# Designing a minibinder against a Paracoccus TetR-like protein

The target was a TetR-like C-terminal domain-containing protein from Paracoccus.

Target sequence: MAESAMMVLNQTLIDCVAAARRDDPVAQFLAIANGYVEWAHRHPREFRIVGSMPAGNFEGNERLMRYEASIHELMIRLLQRAQASGLIARDQDLVTFVSVAHTFAYGVASKMLLGDLARWNPGSSDIEAARPTCASLSCTCCARRVRRSRD

Starting binder sequence: GDEEDRRLVLELLRKIRKNPGGIDLYFAVIRLWTADPSEINDEEVEYVLSPLPRIPSVSSEIIRRFAELLRRRARRR

In silico complex, binder last:
Amino acid sequence: MAESAMMVLNQTLIDCVAAARRDDPVAQFLAIANGYVEWAHRHPREFRIVGSMPAGNFEGNERLMRYEASIHELMIRLLQRAQASGLIARDQDLVTFVSVAHTFAYGVASKMLLGDLARWNPGSSDIEAARPTCASLSCTCCARRVRRSRD
Amino acid sequence: GDEEDRRLVLELLRKIRKNPGGIDLYFAVIRLWTADPSEINDEEVEYVLSPLPRIPSVSSEIIRRFAELLRRRARRR
Repeated sequence: MAESAMMVLNQTLIDCVAAARRDDPVAQFLAIANGYVEWAHRHPREFRIVGSMPAGNFEGNERLMRYEASIHELMIRLLQRAQASGLIARDQDLVTFVSVAHTFAYGVASKMLLGDLARWNPGSSDIEAARPTCASLSCTCCARRVRRSRD
Repeated sequence: GDEEDRRLVLELLRKIRKNPGGIDLYFAVIRLWTADPSEINDEEVEYVLSPLPRIPSVSSEIIRRFAELLRRRARRR
């Protein structure tokens, strides 16, 4: 069921956030993206079920909407802490950034399950290629900082 | 410090994974862990702590340590 798949996904993402350093909200946010890819690897059938659901199925199901809203809230809060710490630009639109990160992580997971990432990364399995691909999202965060190069 | 507290949070999450409260307790734990002190209130702390004694996998020691962690974070209100 989509509800149980979303519950396991949310638990997985929360575990990833808790495993990252608390004083590094960018790492905590990126752990969510990596956790999504890892979840898709371990649960490919559930990934396909969730990814193929029309938006209308979400709007009629309070539990599914709650699962999605809760993760979205967590992501926004982590990025707000990153802005407050000077790790990302204070003028970064966080809602747009979350949308980009979600779309990117979904694309990475989809390509991984199609066998498309290993073809671009000779010598690596798809999951081995997916991890550094997903991790490159951090470059987008760093590119928006206005901090000195001294650090 | 923060590393010891992080390990405690991870352990607590593992032990509550299949509790009857489901994902709501999971979110409440991570929300308090990632919150700034100004966002923590007594109602949220009570919400998280009150179901823990009924979860067989959660020892009284873990509950005590987690309550102390939350008290330290909430004192800045």

All structures and effects on binding described here were predicted by computation rather than measured.

## The central helix and its neighbours

Candidate 1 combined the binder swaps R17K and F27Y and was predicted to bind about as well as the template, the best design so far. On helix 1, lysine kept the salt bridge to target D15 but lost arginine's contacts with target Q11. On helix 2, tyrosine gained a hydrogen bond to target N10 and gave up packing against target I71. Neither swap was kept.

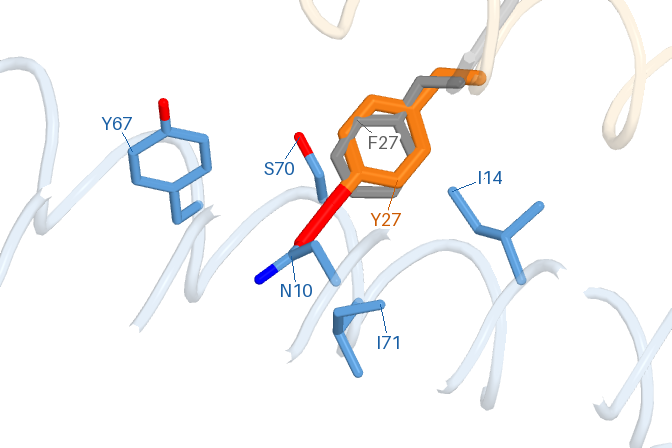
F27Y beside target N10, I14, S70 and I71, with the old side chain gray, the new one orange and target residues blue. Here and below, any dashes link polar atoms that lie close in one sampled model; the text counts only contacts that most of the models share.

Candidate 2, with R31N and T34V on helix 2, came out ahead in the prediction. R31 had paired with target E73 but lay near the like charge of target R77, with which neutral asparagine formed a hydrogen bond. Valine extended threonine's packing from target L78 to R77, its backbone hydrogen-bonded to target R22 and R81, and binder D36 gained a salt bridge to that R81. Less repulsion and better nonpolar packing may both have helped, and the pair entered the template.

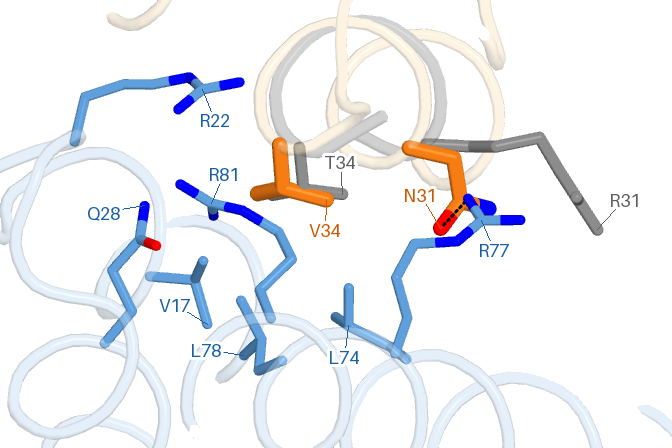
T34V and R31N near target R22, R77, L78 and R81.

Candidate 3 joined F27Y to D36E and was predicted to strengthen binding. Tyrosine packed less broadly than phenylalanine but hydrogen-bonded to the target's E73 and S70 backbone. In the loop after helix 2, the longer glutamate preserved the salt bridge to target R81 and also lay against that residue. Both swaps were carried forward, though neither could be credited alone.

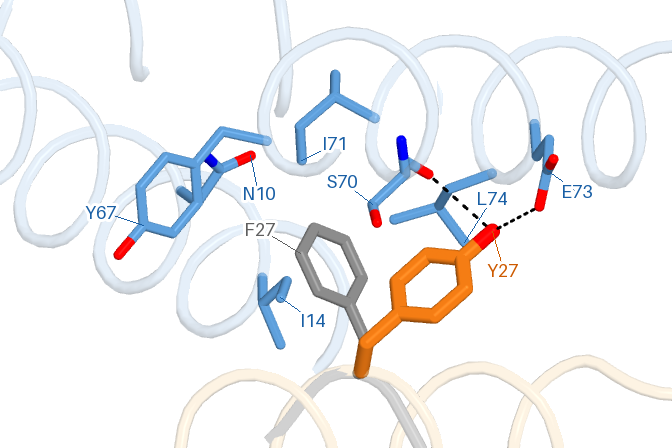
F27Y among target S70, I71, E73 and L74.

Candidate 4 carried L10H and V34D and fell far behind in the prediction. L10, on helix 1, had rested against target A18 and A19, whereas histidine found no stable partner. Aspartate traded valine's packing against target R77 and L78 for a salt bridge to target R22, and the binder sat differently on the target. Making these nonpolar positions polar probably undermined the original fit.

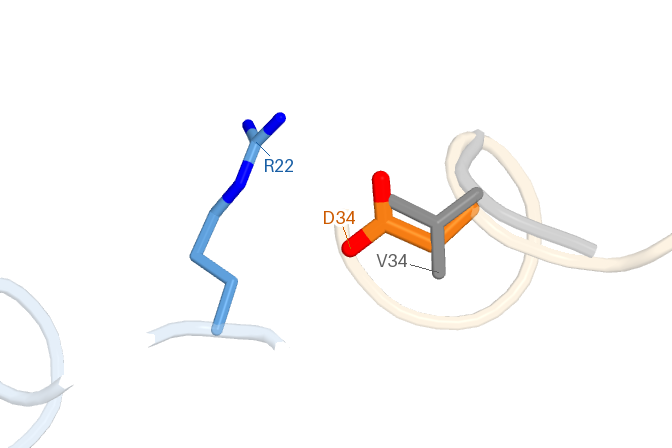
V34D and target R22, with the old binder superimposed on the new pose.

## Around target Q11 and D15

In candidate 5, R17M alone was predicted to weaken binding greatly. Methionine lay against target M7 and Q11 but could not replace arginine's salt bridge to target D15. The added packing appeared to be poor compensation for the charge pair.

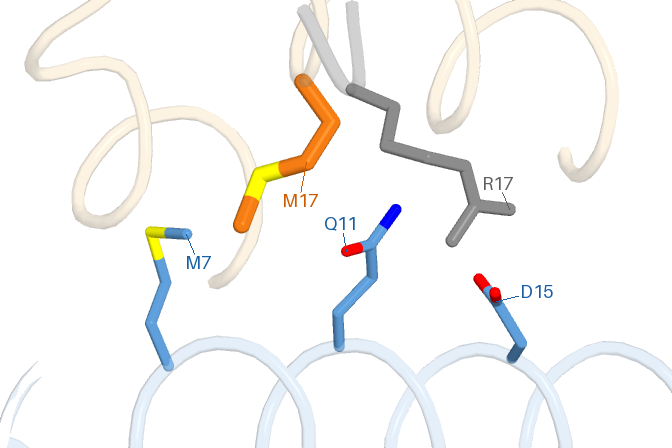
R17M with target M7, Q11 and D15.

Candidate 6, Y26R with E39P, came out far behind in the prediction. Y26, on helix 2, had covered target Q11, I14 and D15 and hydrogen-bonded to the aspartate, while binder loop residue E39 had paired with target R77. The altered binder could not be placed reliably, so no new contacts could explain the result.

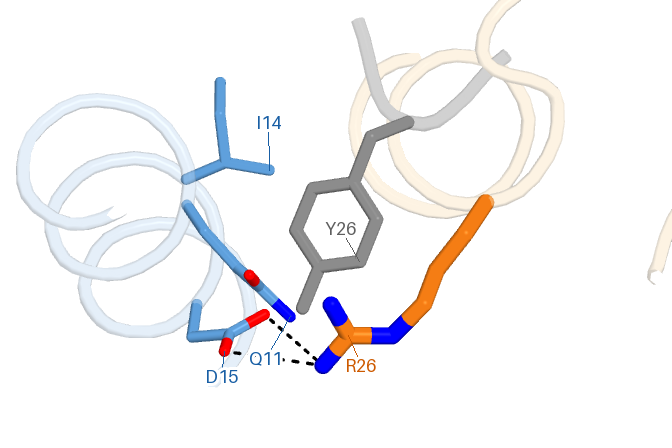
Y26R with target Q11, I14 and D15.

R6I and R17K put candidate 7 behind in the prediction. Isoleucine, on helix 1, still touched target A19 but lost arginine's hydrogen bond to its backbone. Lysine retained the salt bridge to target D15. Since R17K had been tolerated in candidate 1, R6I was the likelier cause, although neither was tested alone.

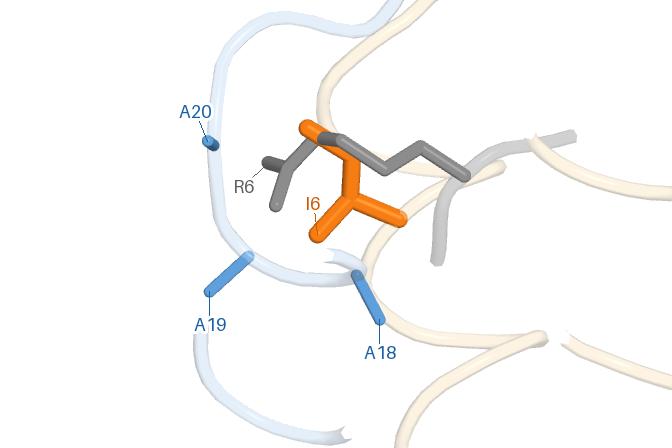
R6I beside target A18, A19 and A20.

Candidate 8 made the single swap R17N and was predicted to weaken binding. Asparagine hydrogen-bonded to target Q11, but the salt bridge to target D15 disappeared. Together with the methionine result, this suggested that position 17 needed positive charge, and that polarity alone was insufficient.

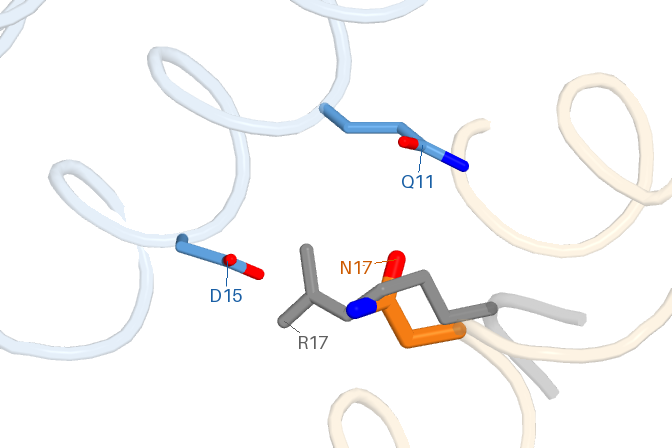
R17N beside target Q11 and D15.

With Y26M, candidate 9 came out ahead in the prediction. Methionine maintained the packing against target Q11 and I14 while giving up tyrosine's contacts with target D15, hydrogen bond included. Binder Y27 also gained packing against target I71, so the flexible side chain may have let helix 2 settle more closely. Y26M joined the template.

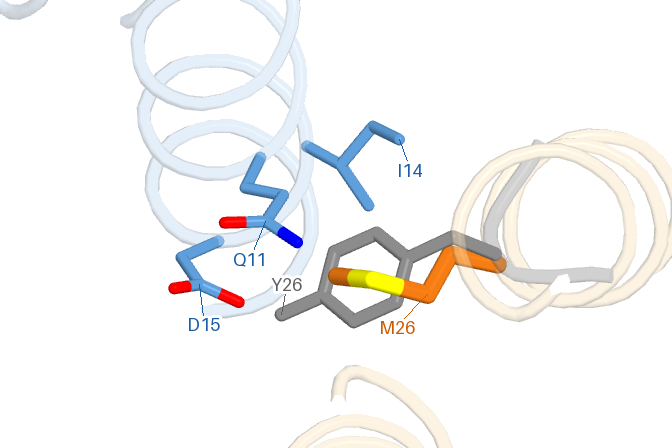
Y26M with target Q11, I14 and D15.

## Around target A18 and R77

Candidate 10 paired N31L with A35F and was predicted to weaken binding sharply. Leucine only grazed target L74 and R77 and lacked asparagine's hydrogen bond to the latter. In the loop, phenylalanine kept alanine's backbone hydrogen bond to target R22 and added packing against target R77. The lost polar contact, the added bulk or both could have been responsible.

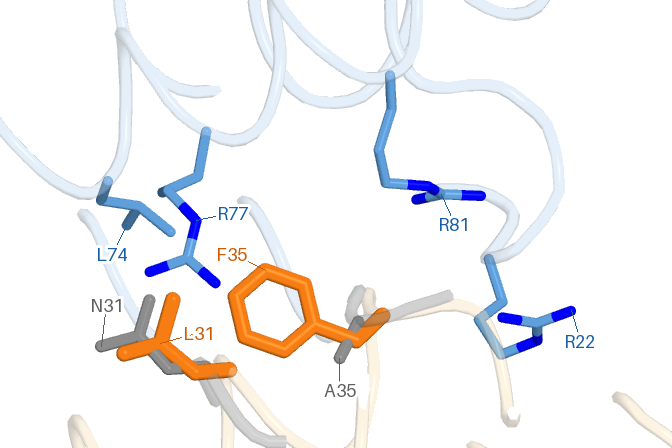
A35F and N31L near target R22, L74, R77 and R81.

Candidate 11, carrying V9Q and R17Y, landed far behind in the prediction. On helix 1, V9 had scarcely reached target A18, whereas glutamine lay against it and hydrogen-bonded to its backbone. Tyrosine touched target Q11 but forfeited the salt bridge to target D15, a likely cost given the earlier neutral replacements. Binder L10 also lost its packing against target A19, and binder E39 its pairing with target R77.

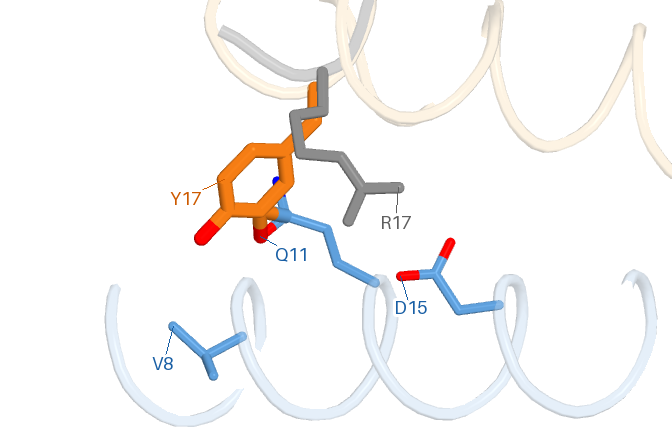
R17Y near target V8, Q11 and D15.

In candidate 12, I30M and A35L were predicted to weaken binding greatly. On helix 2, methionine met the same nonpolar patch as isoleucine: target I14, V17, A18 and L74. Leucine leaned on target R77, and the loop's backbone hydrogen bond to target R22 vanished. Binder R6, L10 and I23 lost contacts too, suggesting that the new shapes disturbed the fit more widely.

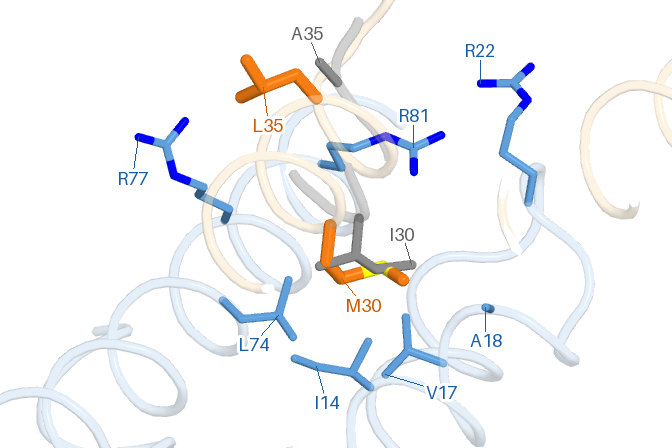
I30M and A35L with target I14, V17, A18, R22, L74 and R77.

## Between target N10 and I71

Candidate 13, the reversal Y27F, came out about level in the prediction. In the current template, Y27 nestled against target N10, I14, S70, I71 and L74, with hydrogen bonds to the target's N10 and I71 backbone. Phenylalanine kept all this packing except at L74 and made neither bond, implying that the hydroxyl contributed little. The template retained tyrosine.

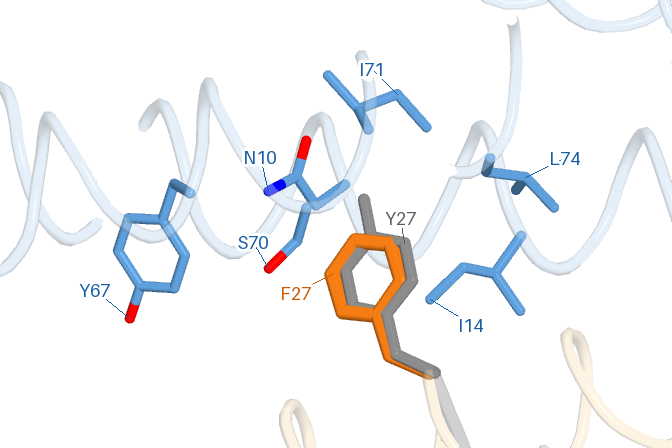
Y27F among target N10, I14, S70, I71 and L74.

Y27M, in candidate 14, left predicted binding essentially unchanged and was not adopted. Methionine lacked tyrosine's hydrogen bonds but still reached target I14, S70 and I71, so an aromatic ring seemed dispensable.

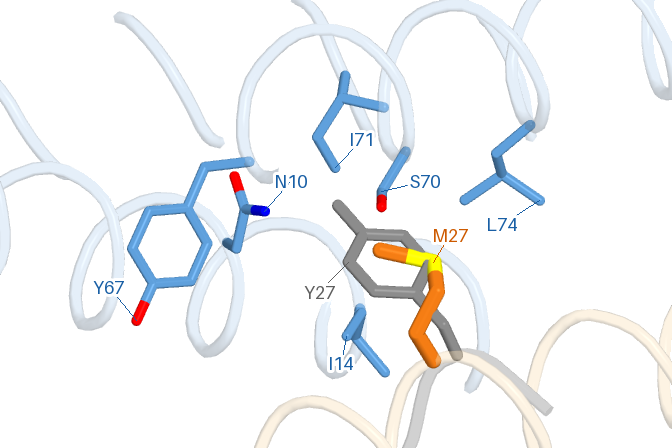
Y27M among target N10, I14, S70, I71 and L74.

Candidate 15 introduced Y27W and roughly tied with the template in the prediction. Tryptophan reproduced tyrosine's packing and its hydrogen bond to target N10, though not the bond to target I71. The site appeared to accept varied large hydrophobic side chains, and tyrosine stayed.

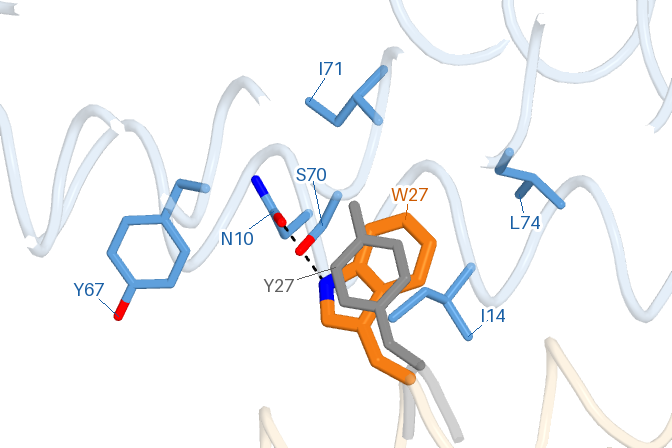
Y27W among target N10, I14, S70, I71 and L74.

## Around target R22

Candidate 16 combined R17Y with W33R and came out far behind in the prediction. Tyrosine again exchanged the salt bridge to target D15 for contact with target Q11. W33, on helix 2, had lain against target R22 and formed a backbone hydrogen bond to it. Arginine kept the packing, lost the bond and brought like charges together. Repulsion was plausible, but its cost could not be separated from that of R17Y.

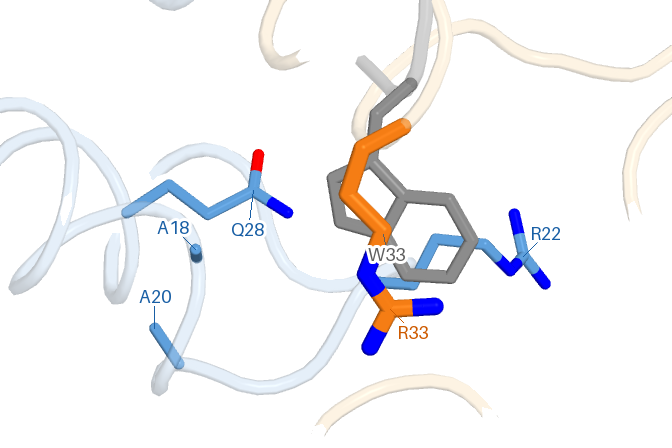
W33R near target A18, A20, R22 and Q28.

Candidate 17, with I23K and V34Y, was predicted to weaken binding severely. At opposite ends of helix 2, I23 had rested against target N10, Q11 and Y67, and V34 against target R77 and L78. No dependable arrangement of the complex emerged, so harm from charge at position 23 or bulk at position 34 remained conjecture.

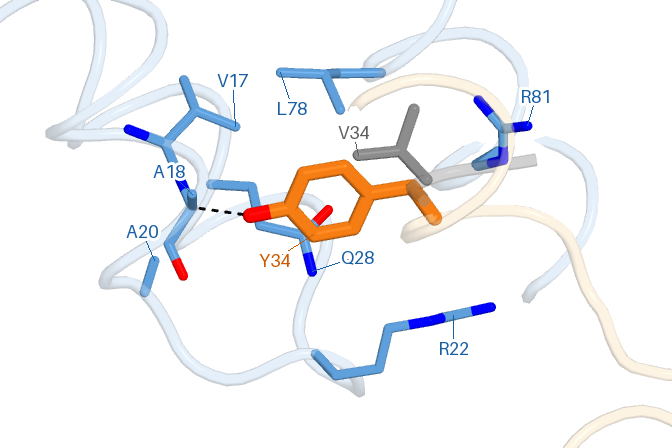
V34Y near target V17, R22, L78 and R81.

## What the target wanted from a binder

The best design was candidate 9, which carried Y26M, F27Y, R31N, T34V and D36E. It came out far ahead of the starting binder in the prediction, with a confidently modelled interface.

Final binder sequence: GDEEDRRLVLELLRKIRKNPGGIDLMYAVINLWVAEPSEINDEEVEYVLSPLPRIPSVSSEIIRRFAELLRRRARRR

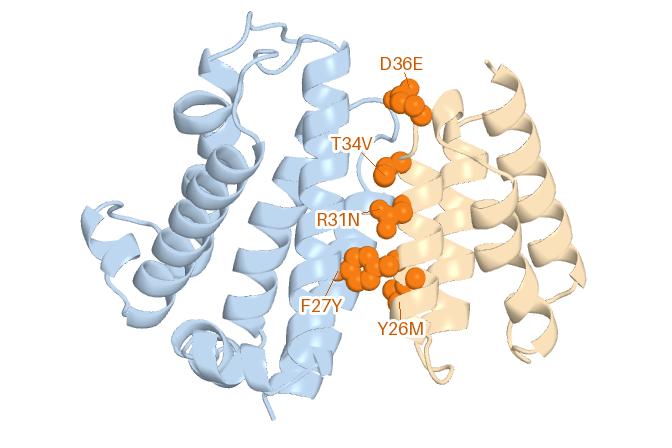
The whole final complex, with the target pale blue, the binder pale orange and side chains that differ from the start as orange spheres.

The predictions favored a largely hydrophobic face on helix 2, formed by binder I23, M26, Y27, I30 and V34 and stretching from target N10 and I14 to target L78. Methionine at position 26 was the only gain traced to a single swap, while position 27 accepted tyrosine, phenylalanine, methionine or tryptophan about equally. On helix 1, binder L10 and L13 added nonpolar cover over target A18, A19 and I14.

Around this core, the predictions favored complementary charges, most clearly a positive side chain at binder position 17 opposite target D15. Near target R77 and R81, the preferred binder offered neutral, polar N31 and acidic E36 and E39. It also retained R6 against the backbone of target A19, and W33 and a small A35 beside target R22.

The clearest thing to avoid was a neutral residue at binder position 17. Paired swaps gave less certain warnings against polar residues at 10, charge at 23, 26, 33 or 34, bulk at 34 or 35, and replacement of binder R6, I30, N31 or E39.